Interviewer: What is the target?

Designer: An HD domain-containing protein from Verrucomicrobium, possibly just one domain of it.

Interviewer: And the site?

Designer: A mostly helical surface with adjoining loops, mixing hydrophobic and charged side chains. The binder is a nanobody. All structures here are computed, and so is every verdict on whether binding improves, worsens or holds steady.

Interviewer: The target sequence is: MRVTKARFEKVWTELGLEGAAAPWFDRLMTAYGQVGRAYHNARHLNECLAGFDAARHLVKDAPAVEFALWFHDAVYDSRATDNEERSADLALECLREAGSRDDTRGAKIHDLVMLTKTHQAEPDTDGAVMVDLDLVILGQLWPRFEEYDRAIRREYDWVPAELYAQKRSDVLRKFLQRNFIYRTRLFREKYEAQARSNLVRKLELSKIEGGASVESGVGRQSRGGSCG

The starting nanobody is: QVQLVESGGGLVQAGGSLRLSCAASGSISSIILAGWYRQAPGKERELVAAILSNGLAIYADSVKGRFTISRDNAKNTVYLQMNSLKPEDTAVYYCNFLPSRLGEDYERYSLYWGKGTPVTVSS

Here is the predicted structure of the unmutated complex.
Amino acid sequence: MRVTKARFEKVWTELGLEGAAAPWFDRLMTAYGQVGRAYHNARHLNECLAGFDAARHLVKDAPAVEFALWFHDAVYDSRATDNEERSADLALECLREAGSRDDTRGAKIHDLVMLTKTHQAEPDTDGAVMVDLDLVILGQLWPRFEEYDRAIRREYDWVPAELYAQKRSDVLRKFLQRNFIYRTRLFREKYEAQARSNLVRKLELSKIEGGASVESGVGRQSRGGSCG
Amino acid sequence: QVQLVESGGGLVQAGGSLRLSCAASGSISSIILAGWYRQAPGKERELVAAILSNGLAIYADSVKGRFTISRDNAKNTVYLQMNSLKPEDTAVYYCNFLPSRLGEDYERYSLYWGKGTPVTVSS
Repeated sequence: MRVTKARFEKVWTELGLEGAAAPWFDRLMTAYGQVGRAYHNARHLNECLAGFDAARHLVKDAPAVEFALWFHDAVYDSRATDNEERSADLALECLREAGSRDDTRGAKIHDLVMLTKTHQAEPDTDGAVMVDLDLVILGQLWPRFEEYDRAIRREYDWVPAELYAQKRSDVLRKFLQRNFIYRTRLFREKYEAQARSNLVRKLELSKIEGGASVESGVGRQSRGGSCG
Repeated sequence: QVQLVESGGGLVQAGGSLRLSCAASGSISSIILAGWYRQAPGKERELVAAILSNGLAIYADSVKGRFTISRDNAKNTVYLQMNSLKPEDTAVYYCNFLPSRLGEDYERYSLYWGKGTPVTVSS
């Protein structure tokens, strides 16, 4: 288990933050424990932190990346369109309350959280690792992917079944349209093939498209396809 | 050990047509996803088209209406029909296959890439 008070206190200290980390850790655990978070909960955060332990050597500012991970889904409502903005703002609020005077690092943390909205990052950057961590779930073995997929359906249970199926299929096809789903060589080697297999299997189990040839446009990842 | 072999590339005048083929040179299970990618000098590799086992085809915007991906499941072969070719289509074209894994749903998949076939479209 990596989602612990001690781990959050460690990154707090590494960032040179003042005051007690514990109230903010408790606030984050309350957020990630909110009713209705079937996927975007503490388990998701734990999986991101576990992936970061394996990818830590790829980043230039590990404390900034880890802090961004802790906050990247701190605000989550499946009906909203600004979750990433509000999560990034919450991270900045935390930094200000903790006495941070490093505006450059604060802006970096904000921008790292914002990248989980688009999953578009330049290669060989801390942002590339951030994006890949948020998408690791796509490349898990099928049983875990299926759990995630069912959990996303539960978070979107307010969406009628036919509309949900259509929009979900659109998001999954957009991932398949990418040259590579993952931005780093490490994640491509480990997860790219499995992720594409999972997406194909999910699309074939879905009967909405009926096998019809449909020209798909380039689009953005919707809330339903986010791993964040 | 599986090797993918692309063929059908070459030199063609703008407005012309080419048909690319991609076939496995070894024993391979049925293909669940196949794609065509291209890479021009100094540029990143980009998706051109992909086709799922259920026949759903996906195209880059730059080639829609001009290119058609198709597959022959009996031969484990994937084709790219390229019509109305433009100089900007000049690139090395690569195929990839994602074959099914018979039996275990939990086993890792392998994504196979070809070595590429060059296409040059003269103005």

Numbering runs sequentially along each chain. What comes of the nanobody replacements I58L in CDR2 and Y109P in CDR3?

Designer: A predicted gain, so this becomes the working design. Ile58 touched only the target's Gln177, while leucine also reaches Arg173 and Leu176. Pro109 keeps tyrosine's contact with target Ala193 and trades Ser197 for Gln194. The pose shifts, and the binder's Tyr37 gains a hydrogen bond to the backbone of target Asn179. Neither replacement can be credited alone.

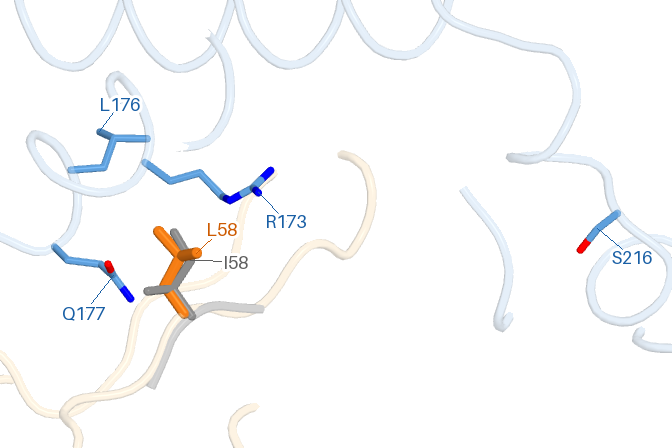
I58L near target Arg173, Leu176 and Gln177, with the old side chain gray, the new one orange and target residues blue. The close-ups each come from a single predicted structure, whose polar contacts are dashed; only those that persist from model to model count as bonds in the text.

Interviewer: What about I32L in CDR1 with N54G in CDR2?

Designer: Predicted binding is stronger, and both carry forward. Leu32 lies against target Ser197 and Val200, as isoleucine did. Asn54 rested on target Glu204, whereas glycine's backbone hydrogen-bonds to Glu204 and Lys207, perhaps because it can approach more closely. The binder's Leu52 picks up target Leu176, though its Ser53 loses a hydrogen bond to Glu204.

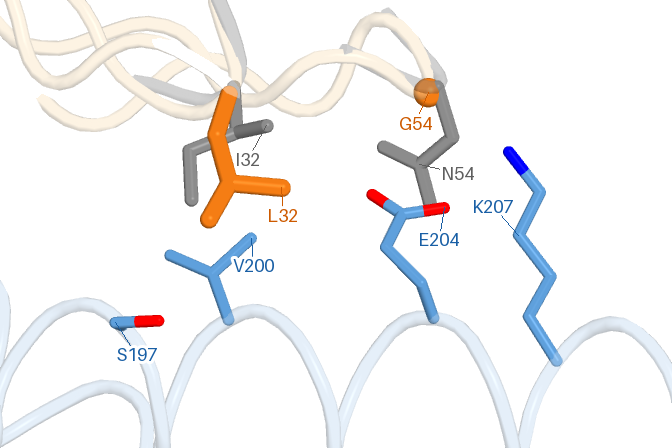
N54G and I32L with target Ser197, Val200, Glu204 and Lys207.

Interviewer: And P109G, in CDR3?

Designer: A large predicted loss. Proline sat against target Ala193 and Gln194, but with glycine no reliable pose emerges. Removing the ring plausibly costs both packing and loop rigidity.

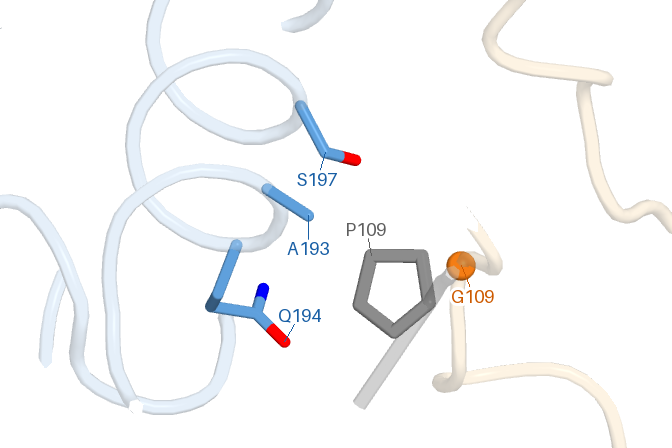
P109G laid onto the earlier pose, beside target Ala193, Gln194 and Ser197.

Interviewer: How does L58Y fare in CDR2?

Designer: It is expected to be a much weaker binder. Tyrosine keeps leucine's contacts with target Leu176 and Gln177 and adds a hydrogen bond to the Leu176 backbone. However, the binder's Leu52 loses Leu176 and Leu203, and its Tyr37 stops packing against Asn179. The bulky ring may displace its neighbours.

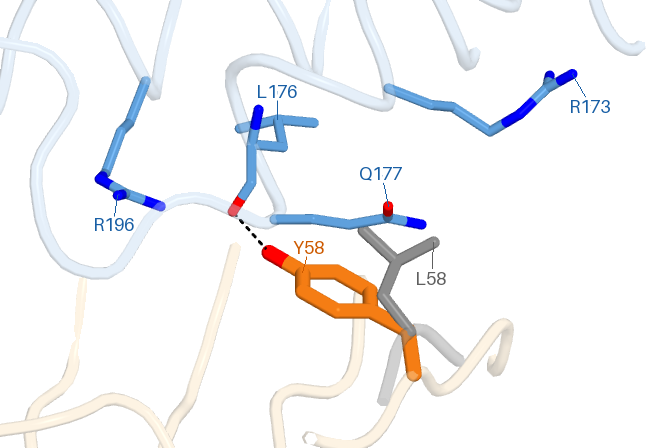
L58Y among target Arg173, Leu176, Gln177 and Arg196.

Interviewer: What happens with L52N in CDR2 and L98M in CDR3?

Designer: The pair is predicted to destabilize the complex severely, leaving no trustworthy pose. Leu52 covered the target's Leu176, Val200 and Leu203, and Leu98 met Arg196 and Ser197. Polar asparagine seems ill suited to that hydrophobic patch, but methionine may share the blame.

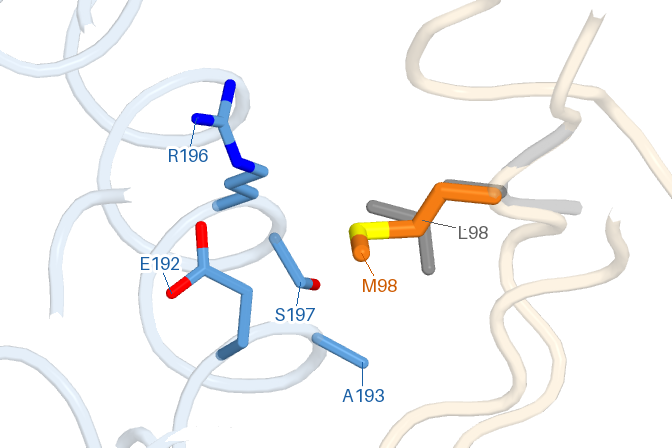
L98M laid onto the earlier pose, with target Glu192, Ala193, Arg196 and Ser197.

Interviewer: And R108L with L111R, both in CDR3?

Designer: Predicted binding is far weaker. Arg108 hydrogen-bonded to the backbone of target Gly139 and leaned on Tyr191. Leucine cannot offer that side-chain bond and finds no lasting contact. Position 111 goes from brushing target Ala193 to grazing Trp158, and the nanobody sits differently.

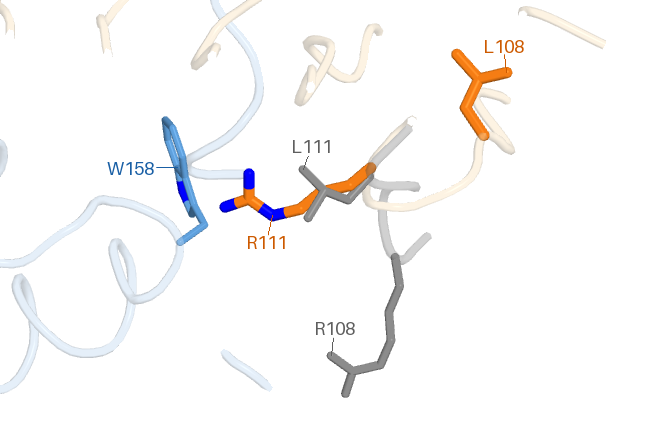
R108L and L111R, with the old binder laid onto the new pose and target Trp158 drawn.

Interviewer: What does a round with G54V and L58M in CDR2 give?

Designer: A large predicted loss. Valine touches target Glu204 and Lys207 but lacks glycine's backbone hydrogen bonds to them. Methionine keeps Leu176 and Gln177 and adds Arg173. The binder's Ser53 bonds to Glu204 again, while its Leu52 leaves Leu176. The added contacts apparently don't compensate.

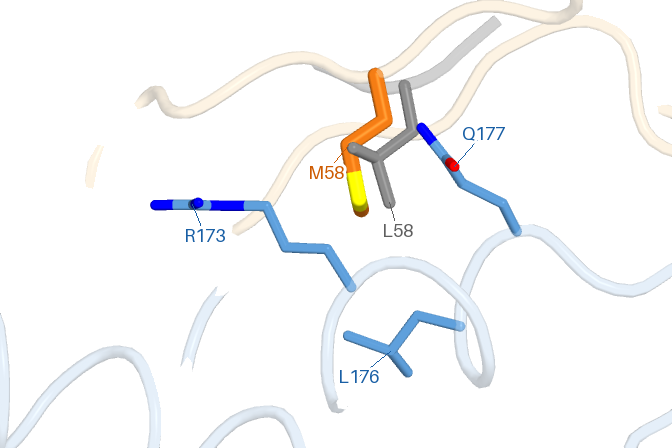
L58M beside target Arg173, Leu176 and Gln177.

Interviewer: How about L32I in CDR1 with L98M in CDR3?

Designer: This is expected to be a far weaker binder. Ile32 keeps target Val200 but loses Ser197, and Met98 adds Ala193 to leucine's contacts. The binder's Tyr106 gains Gln194, Ser197 and Arg201, but its Arg108 lets go of Gly139 and Tyr191, and its Tyr37 loses the bond to Asn179. Those losses may outweigh the additions.

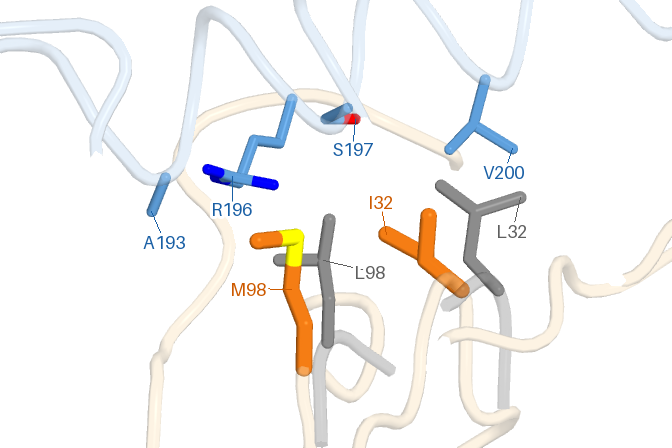
L98M and L32I with target Ala193, Arg196, Ser197 and Val200.

Interviewer: And G54A in CDR2 with D105T in CDR3?

Designer: Predicted binding drops sharply, with no dependable pose to inspect. Gly54 bonded to target Glu204 and Lys207, while Asp105 touched Trp142 and formed a salt bridge with Arg201. Alanine may crowd the first spot, and threonine lacks the charge for the second. Either could matter.

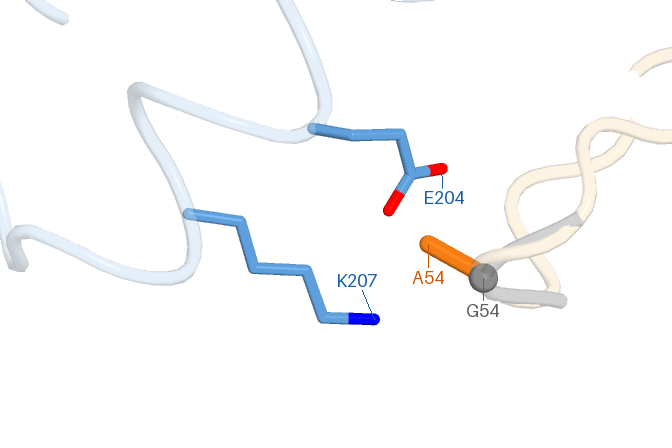
G54A laid onto the earlier pose, near target Glu204 and Lys207.

Interviewer: What does L52Y do in CDR2?

Designer: It is predicted to destabilize the complex greatly. Tyrosine retains target Leu176 and Val200 and hydrogen-bonds to Arg196, but gives up Leu203. The binder's Leu33, Leu56 and Leu98 lose Val200, Arg173 and Arg196, respectively. Leucine's size and hydrophobicity probably suit this patch better.

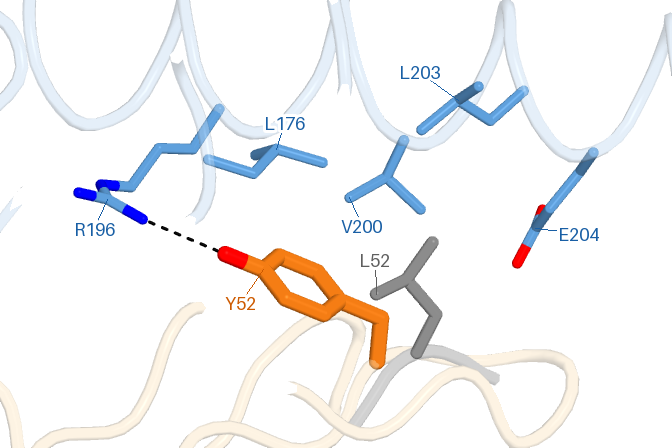
L52Y among target Leu176, Arg196, Val200, Leu203 and Glu204.

Interviewer: And G103Y, in CDR3?

Designer: Predicted binding is stronger, so tyrosine joins the working design. Neither residue touches the target consistently, so the contacts don't explain it.

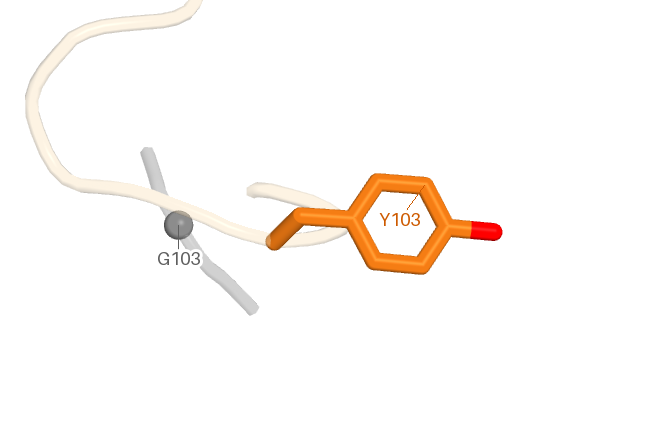
G103Y, with no target residue close enough to draw.

Interviewer: What follows from L56D in CDR2?

Designer: It is predicted to stabilize the complex, and it stays. Leucine only rested against target Arg173, whereas aspartate forms salt bridges with Arg173 and Lys207. That charge pairing seems to outweigh the binder's Leu52 losing Leu203 and its Gly54 losing the bond to Lys207.

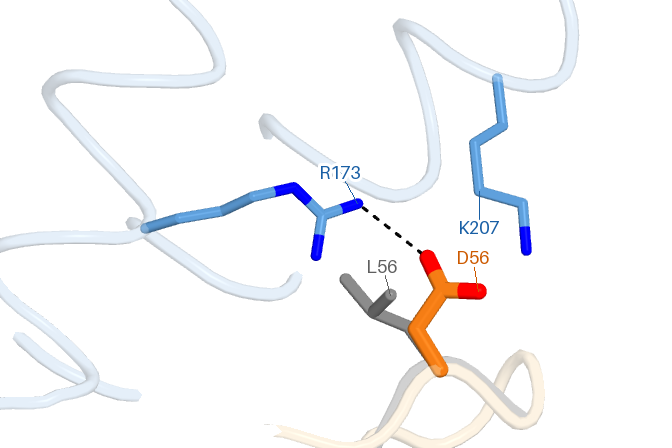
L56D with target Arg173 and Lys207.

Interviewer: How does D105N in CDR3 turn out?

Designer: As a predicted loss. Aspartate lay against target Trp142 and Pro143 and paired with Arg201. Asparagine, similar in shape but neutral, merely skims Leu141, although the binder's Leu52 regains Leu203. This suggests the charge holds that stretch of loop against the target.

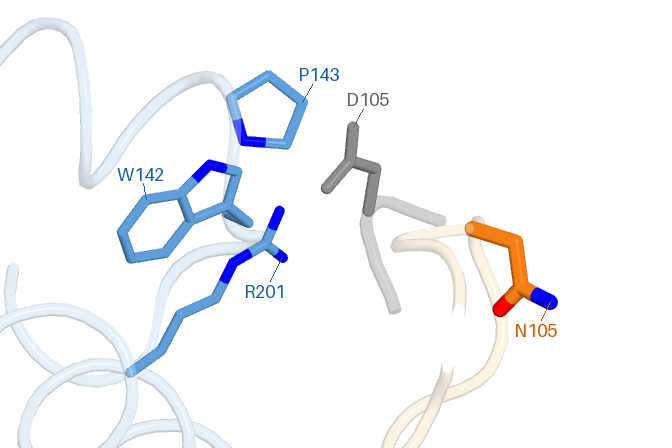
D105N near target Trp142, Pro143 and Arg201.

Interviewer: And S53I with G54L in CDR2?

Designer: Expect a much weaker binder. Ser53 hardly reached target Val200 and Glu204, and isoleucine now presses on Glu204. Leu54 contacts Glu204 and Lys207 without glycine's backbone hydrogen bond. Hydrophobic bulk looks a poor match for these charged residues.

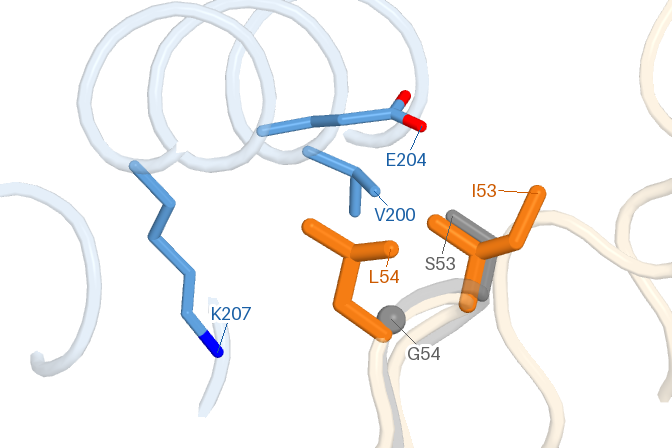
G54L and S53I with target Val200, Glu204 and Lys207.

Interviewer: Which design comes out best?

Designer: The one carrying I32L, N54G, L56D, I58L, G103Y and Y109P. Its predicted binding is far stronger than at the start, and its interface is modelled with confidence.

Its sequence is: QVQLVESGGGLVQAGGSLRLSCAASGSISSILLAGWYRQAPGKERELVAAILSGGDALYADSVKGRFTISRDNAKNTVYLQMNSLKPEDTAVYYCNFLPSRLYEDYERPSLYWGKGTPVTVSS

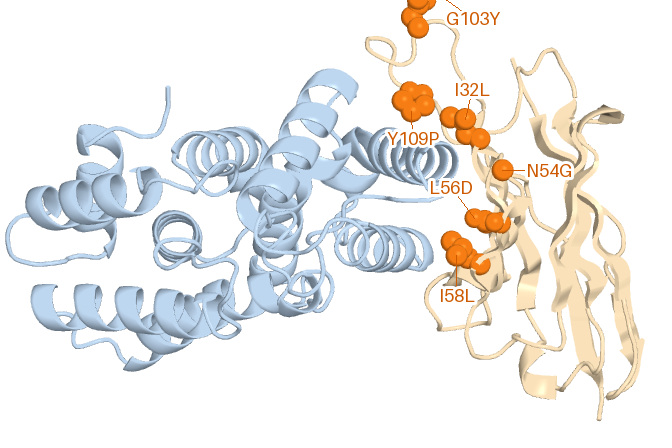
The final complex, target pale blue and binder pale orange, with side chains that differ from the start as orange spheres.

Interviewer: So what does this target want from a binder?

Designer: The predictions favor binder leucines at 52 and 58, against target Val200 and the Leu176–Gln177 patch, and aspartates at 56 and 105, facing target Arg173, Lys207 and Arg201. They favor proline at 109 over Ala193 and Gln194, and tyrosine at 103 for unclear reasons. The binder's Gly54, Leu98 and Arg108 also look worth keeping, though they only ever change alongside another position. Its framework residues Tyr37 and Leu47 hydrogen-bond to target Asn179.

The predictions disfavor tyrosine at 52 or 58, glycine at 109, a neutral residue at 105, and probably a side chain at 54. An extra hydrogen bond is not expected to help when it comes at the cost of the surrounding packing.